# Nanobody design against a *Streptomyces termitum* SH3b domain

The nanobody covered a surface made mostly of loops on an SH3b domain-containing protein from *Streptomyces termitum*. A tryptophan marked one part of this surface, and a tyrosine and an arginine marked another.

Target sequence: MAVKYYPVAPGYRLNVRSGPGTHYPVVRVLAEGATVPVHCQKPGEWVTGPYGTSCVWDSIGAGQYVSDSYVRTGSDGYVAPRCA

Starting nanobody: QVKLEESGGGSVQTGGSLRLTCAASGRTSDIEVIGWFRQAPGKEREFVSGIRRSSGSTGYADSVKGRFTISRDNAKNTVDLQMNSLKPEDTAIYYCAAELKDYDGNYDDRFQYWGQGTQVTVSS

Backbone model:
Amino acid sequence: MAVKYYPVAPGYRLNVRSGPGTHYPVVRVLAEGATVPVHCQKPGEWVTGPYGTSCVWDSIGAGQYVSDSYVRTGSDGYVAPRCA
Amino acid sequence: QVKLEESGGGSVQTGGSLRLTCAASGRTSDIEVIGWFRQAPGKEREFVSGIRRSSGSTGYADSVKGRFTISRDNAKNTVDLQMNSLKPEDTAIYYCAAELKDYDGNYDDRFQYWGQGTQVTVSS
């Protein structure tokens, strides 16, 4: 099925990391107003962001992860399959 | 499956301390995250703290950072929440909850197993 897109929190630029944690290299930075395709989600490093504290990370492409704490999914649970 | 049981709740005065324990039994090797949540009367349940069982990494809600410490003992299958500098605003029923490594259900709720809750009351 088609991958759903979700907005990054208003007013934030968001680092895209090569893995599910802030110790992974930043591979690019999303501009304010970006939306992201959430392919799958998995636990990683705990991050506090505008939507709360969470260890959930969103895979938005091959080798590309963002903290779910900065993504407006409208849900405290998963909105995509668990990553393998 | 997994069963969770909270203990350690009670009444303390403002500035006091309590230590809550979440004891897990059953298929505990399947647990990836243990989280503590709380619910005050008339309010929605809110996240307090969580710990990943694999790494031991921890997260805290802003309202409790610096006052609460979560820790684990994988050998005993327990997760503790040390609550210091308690305020009346911390009064709530505290629940522990578990997220599994591999789901066997739907994705609507991340935490599939919940304890019965333990009351924490902080008086002025």

The binder's Val33 and Phe47 lay against target Trp46, while its CDR3 loop met target Tyr78 and Arg82. Residues belong to the binder unless labelled as the target's, and numbering runs sequentially along each chain, without an antibody scheme. All structures and binding outcomes were computed, and none was measured.

## 1. Asparagine in place of Asp102

The predicted verdict on asparagine in place of Asp102 was a setback. This CDR3 aspartate had no steady contact with the target, and the variant could not be placed reliably, so the contacts did not explain the cost of removing the charge. The starting nanobody remained the working design.

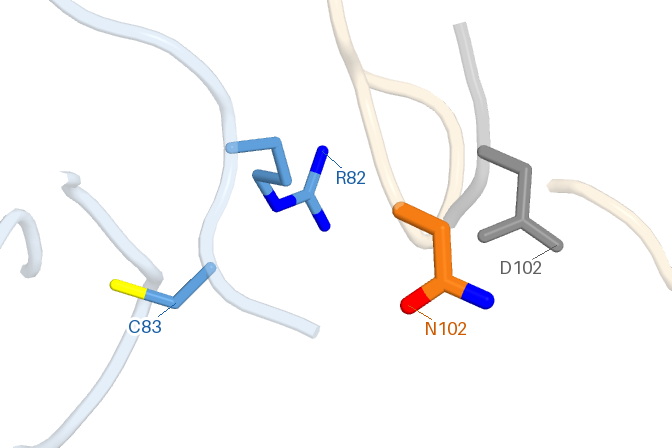
Asparagine (orange) in place of Asp102 (gray), laid onto the earlier pose, with target Arg82 and Cys83 in blue. Each close-up shows one of several predicted models, with close polar atoms joined by dashes; only those that persist from model to model count as bonds in the text.

## 2. Leucine in place of Gly50

With leucine in place of Gly50, predicted affinity fell sharply. The CDR2 glycine had only grazed target Trp46, and no dependable binding pose emerged for the variant. A bulky side chain probably had no room beside the tryptophan. The edit was dropped.

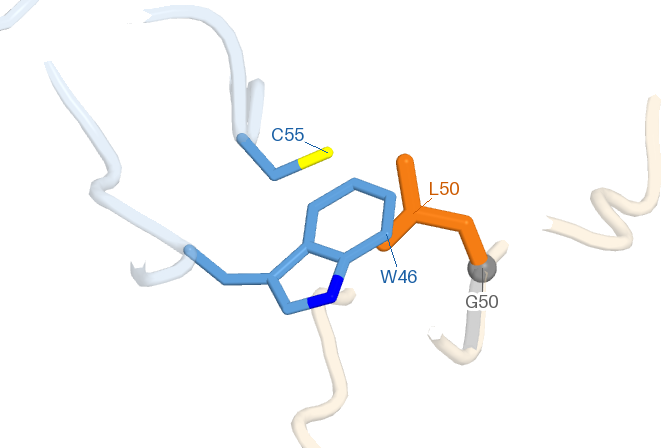
Leucine in place of Gly50, laid onto the earlier pose, with target Trp46 and Cys55.

## 3. Tyrosine in place of Ile51, valine in place of Gly59

This variant put tyrosine in place of Ile51 and valine in place of Gly59, and the prediction was much weaker binding. Both CDR2 residues had lightly touched target Trp46, and Gly59 also brushed target Thr53. The new pose was uncertain. Either larger side chain could have crowded the site, and neither was kept.

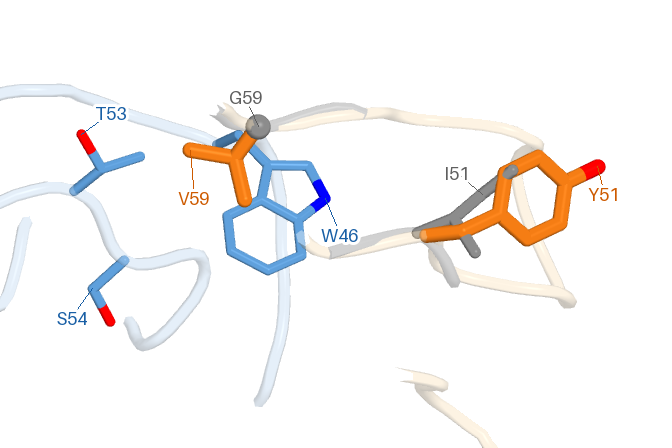
Tyrosine in place of Ile51 and valine in place of Gly59, laid onto the earlier pose, with target Trp46, Thr53 and Ser54.

## 4. Serine in place of Lys101, lysine in place of Arg110

When the working design took serine in place of Lys101 and lysine in place of Arg110, modelled binding weakened. In CDR3, Lys101 had made a backbone hydrogen bond to target Arg82, and Arg110 had rested against target Val56 and Tyr78. Lysine keeps arginine's charge but may have fitted that patch less well. With two edits and no reliable pose, the cause stayed open, and both were dropped.

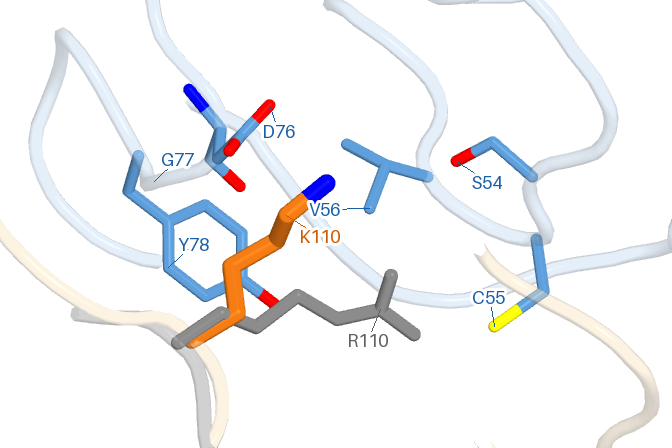
Lysine in place of Arg110, with target residues including Val56, Gly77 and Tyr78.

## 5. Leucine in place of Val33, phenylalanine in place of Leu100

Leucine in place of Val33 and phenylalanine in place of Leu100 amounted to a large predicted setback. Val33 in CDR1 had sat against target Trp46, and Leu100 in CDR3 had made a backbone hydrogen bond to target Arg82. The new contacts could not be established. Both edits stayed hydrophobic while adding volume, suggesting a poor fit at one or both sites. Neither was retained.

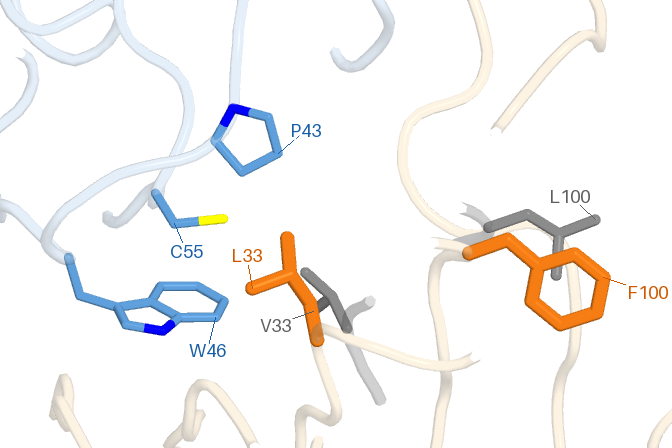
Leucine in place of Val33 and phenylalanine in place of Leu100, with target Pro43, Trp46 and Cys55.

## 6. Serine in place of Gly59, tyrosine in place of Arg110

As a result of serine in place of Gly59 and tyrosine in place of Arg110, computed affinity dropped steeply. The pair altered both the approach to target Trp46 and Thr53 and the packing against target Val56 and Tyr78. No trustworthy pose remained to show which mattered more, and the working design stood.

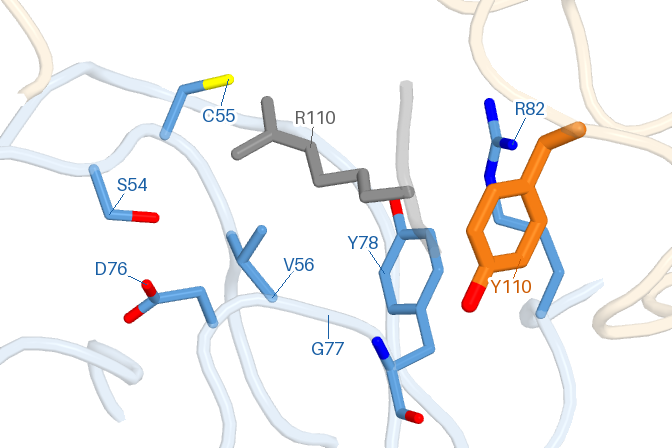
Tyrosine in place of Arg110, laid onto the earlier pose, with target residues including Val56, Tyr78 and Arg82.

## 7. Glutamine in place of Tyr103

Glutamine in place of Tyr103 came next, and the predicted call was reduced binding. The CDR3 tyrosine had leaned on target Tyr78. The variant's pose was unresolved, but a flexible amide plausibly made a poor substitute for an aromatic ring. Tyrosine stayed.

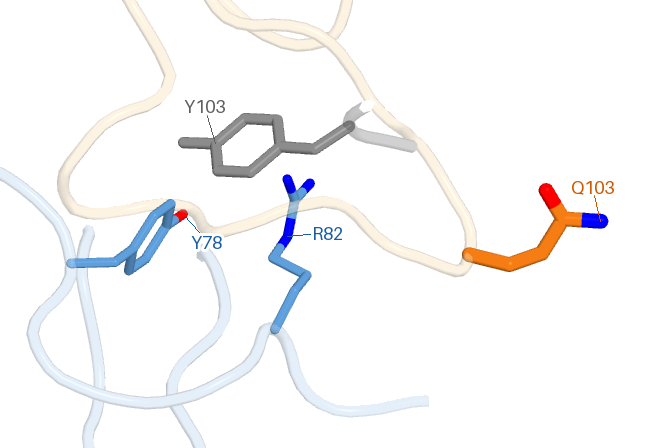
Glutamine in place of Tyr103, laid onto the earlier pose, with target Tyr78 and Arg82.

## 8. Arginine in place of Lys101, valine in place of Tyr107

When arginine in place of Lys101 and valine in place of Tyr107 were introduced, predicted binding weakened. Tyr107 in CDR3 had spanned target Tyr78 and Pro81, a reach valine would struggle to match. The other edit preserved the charge of a residue with a backbone hydrogen bond to target Arg82. Losing the ring seemed the likelier cause, although no firm pose supported this. Both edits were set aside.

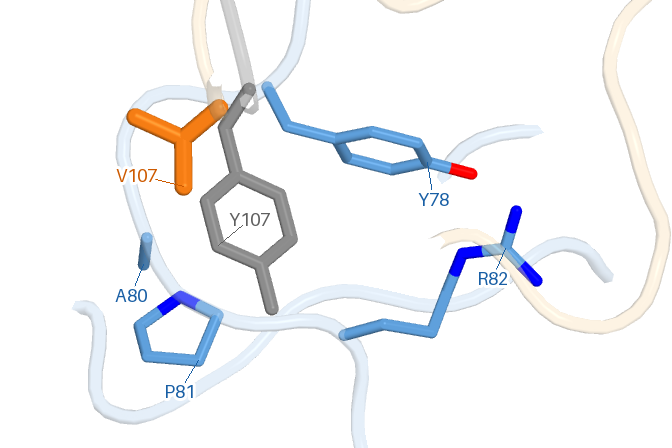
Valine in place of Tyr107, with target Tyr78, Ala80, Pro81 and Arg82.

## 9. Phenylalanine in place of Glu99, aspartate in place of Tyr103

The computed result for phenylalanine in place of Glu99 and aspartate in place of Tyr103 was a major setback. Glu99 in CDR3 had formed a salt bridge with target Arg82 and a hydrogen bond to target Tyr78, neither of which a phenylalanine side chain can supply. Aspartate also removed a ring that had touched target Tyr78. Either loss could have contributed, and the variant, lacking a credible pose, was discarded.

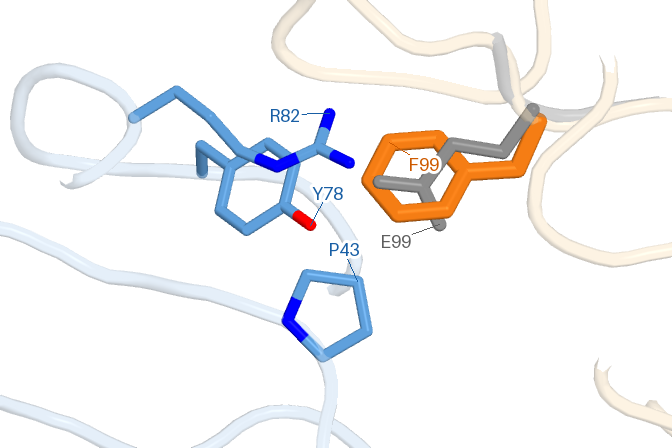
Phenylalanine in place of Glu99, laid onto the earlier pose, with target Pro43, Tyr78 and Arg82.

## 10. Serine in place of Tyr103

With serine in place of Tyr103, expected affinity decreased. The new contacts were uncertain, but as with glutamine, the result suggested that this working design benefited from a ring against target Tyr78. The edit was not kept.

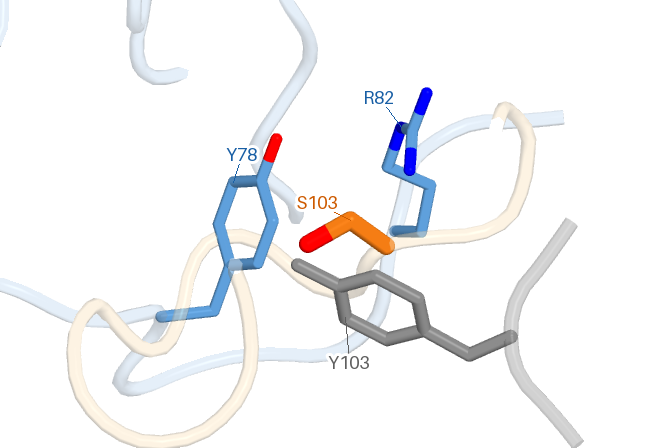
Serine in place of Tyr103, laid onto the earlier pose, with target Tyr78 and Arg82.

## 11. Proline in place of Thr58, valine in place of Leu100

This variant put proline in place of Thr58 and valine in place of Leu100, and the prediction was enhanced binding. Position 58 in CDR2 still only skimmed target Trp46, and position 100 kept its backbone hydrogen bond to target Arg82.

Elsewhere, Glu32 gained a salt bridge with target Arg82, Val33 reached target Pro43 and Arg52 met target Trp46, while Tyr103 lost its packing against target Tyr78. Proline and valine both restrict the backbone, so either may have adjusted how the loops sat. The variant became the working design.

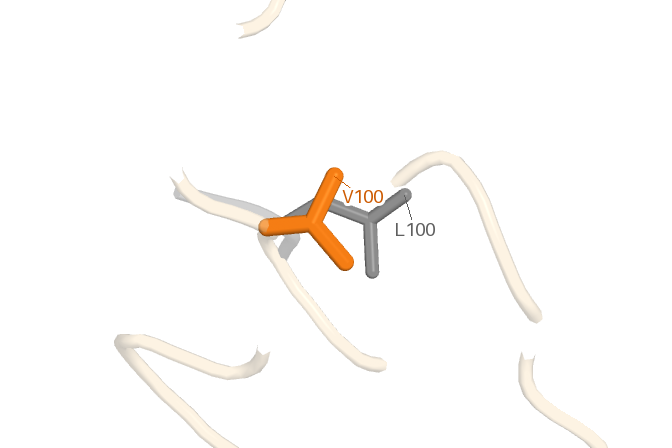
Valine in place of Leu100, with no target residue close enough to be drawn.

## 12. Lysine in place of Tyr107, tyrosine in place of Arg110

When the working design received lysine in place of Tyr107 and tyrosine in place of Arg110, modelled binding was greatly weakened. Tyr107 had lain along the target from Tyr78 to Pro81, and Arg110 against target Val56 and Tyr78. The variant found no convincing pose. Losing the ring at 107 and adding tyrosine at 110 had each featured in an earlier setback, but never alone, so both remained suspect. Neither edit was kept.

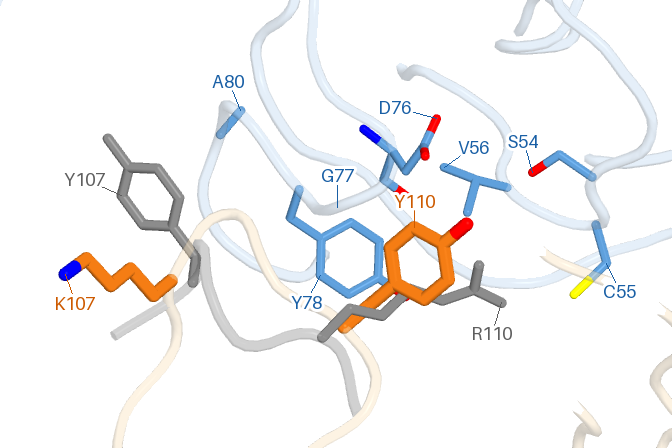
Lysine in place of Tyr107 and tyrosine in place of Arg110, laid onto the earlier pose, with target residues including Val56, Tyr78 and Ala80.

## 13. Leucine in place of Arg52

The predicted verdict on leucine in place of Arg52 was an improvement. The CDR2 arginine had touched target Pro43, Gly44 and Trp46 and hydrogen-bonded to the backbone of that glycine. Leucine kept only the packing against target Gly44, while Arg110 gained contact with target Gly77.

The contacts alone did not explain the gain. A compact nonpolar side chain may have avoided the cost of partly burying a charge. Leu52 was carried forward.

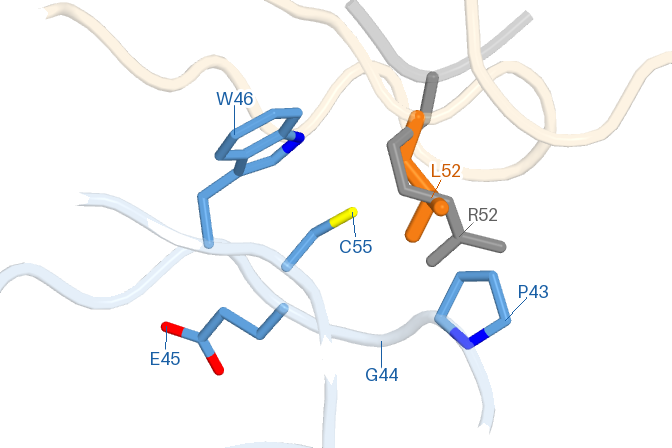
Leucine in place of Arg52, with target Pro43, Gly44, Glu45, Trp46 and Cys55.

## 14. Tyrosine in place of Gly59

As a result of tyrosine in place of Gly59, predicted affinity fell heavily. The glycine had made only glancing contact with target Trp46 and Thr53, and the variant could not be positioned with confidence. This single edit echoed the paired variants carrying valine or serine here, suggesting little room for a side chain. Glycine stayed.

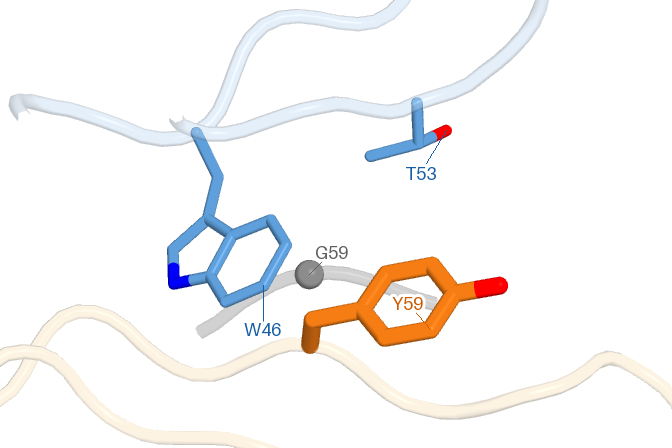
Tyrosine in place of Gly59, laid onto the earlier pose, with target Trp46 and Thr53.

## 15. Phenylalanine in place of Arg110

Phenylalanine in place of Arg110 was examined next, and the predicted call was stronger binding. Arginine had contacted target Val56, Gly77 and Tyr78, whereas the ring met target Pro43, Cys55, Val56 and Tyr78. Glu99 shifted its packing from target Tyr78 to target Pro43. Tyr107 gained contact with target Arg82 but lost target Ala80 and a backbone hydrogen bond with target Tyr78.

This largely nonpolar patch appeared to prefer a hydrophobic partner. The earlier variants with tyrosine here may have suffered from its hydroxyl or from their accompanying edits. Phe110 joined the working design.

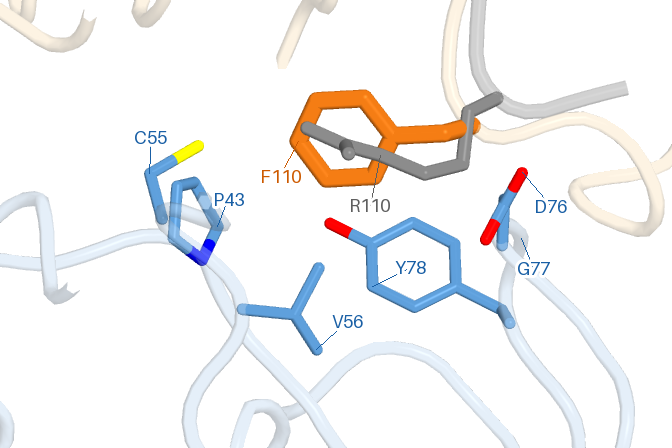
Phenylalanine in place of Arg110, with target residues including Pro43, Cys55, Val56 and Tyr78.

## 16. Asparagine in place of Asp102, valine in place of Phe110

When asparagine in place of Asp102 and valine in place of Phe110 were introduced, predicted binding improved. Valine settled against target Val56, Gly77 and Tyr78, giving up the ring's contacts with target Pro43 and Cys55, and Ser57 lost its packing against target Glu45. Position 102 still had no steady partner.

Asparagine alone had been a setback, which hinted that valine helped, but that result came from a different working design and could not settle the credit. Both edits were kept.

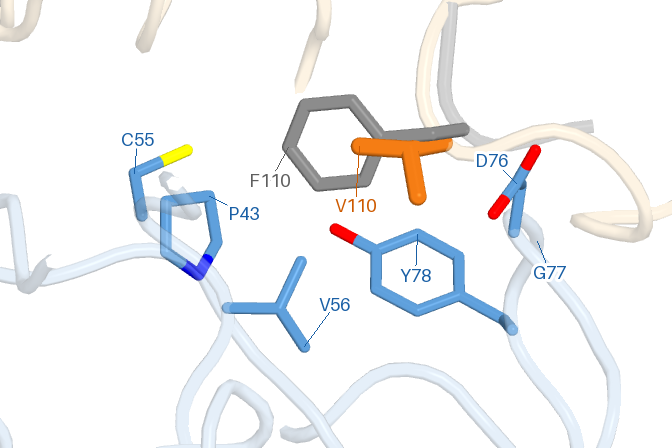
Valine in place of Phe110, with target Pro43, Cys55, Val56, Asp76, Gly77 and Tyr78.

## The resulting design and what the target favored

Variant 16 was the best overall, with far better predicted binding than the starting nanobody. It carried Leu52, Pro58, Val100, Asn102 and Val110.

Final sequence: QVKLEESGGGSVQTGGSLRLTCAASGRTSDIEVIGWFRQAPGKEREFVSGILRSSGSPGYADSVKGRFTISRDNAKNTVDLQMNSLKPEDTAIYYCAAEVKNYDGNYDDVFQYWGQGTQVTVSS

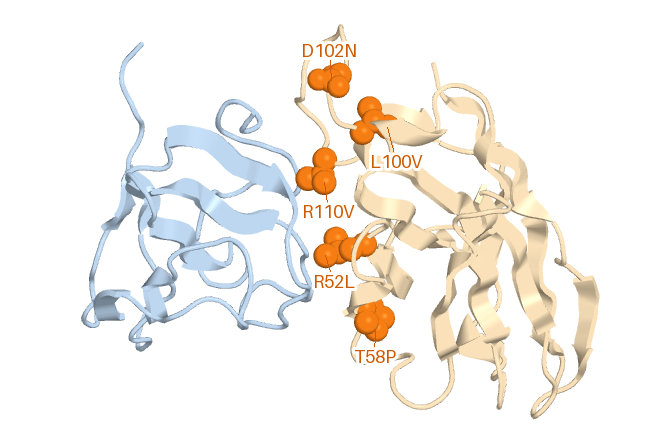
The whole final complex, with the target in pale blue, the binder in pale orange and the side chains that differ from the start as orange spheres.

Around target Trp46, the predictions favored hydrophobic packing from Val33 and Phe47, glycine at positions 50 and 59, and leucine over arginine at 52. Backbone hydrogen bonds joined Ser57 to target Trp46 and Tyr60 to target Thr53, and Lys65 hydrogen-bonded to target Thr48. Those three binder residues and Phe47 were never varied.

Around target Tyr78 and Arg82, the favored designs kept an acidic Glu99 and an aromatic Tyr107, though neither was edited alone, and Asp108 paired its backbone with that of target Tyr78. Tyrosine was preferred to glutamine or serine at 103, even though its contact later disappeared. At 110, facing target Val56, the predictions favored a nonpolar side chain, which did not need to be aromatic.

The predictions argued most clearly against added bulk at 50 and 59. On the weaker evidence of paired edits, they also discouraged enlarging residues 33, 51 or 100 and placing lysine or tyrosine at 110.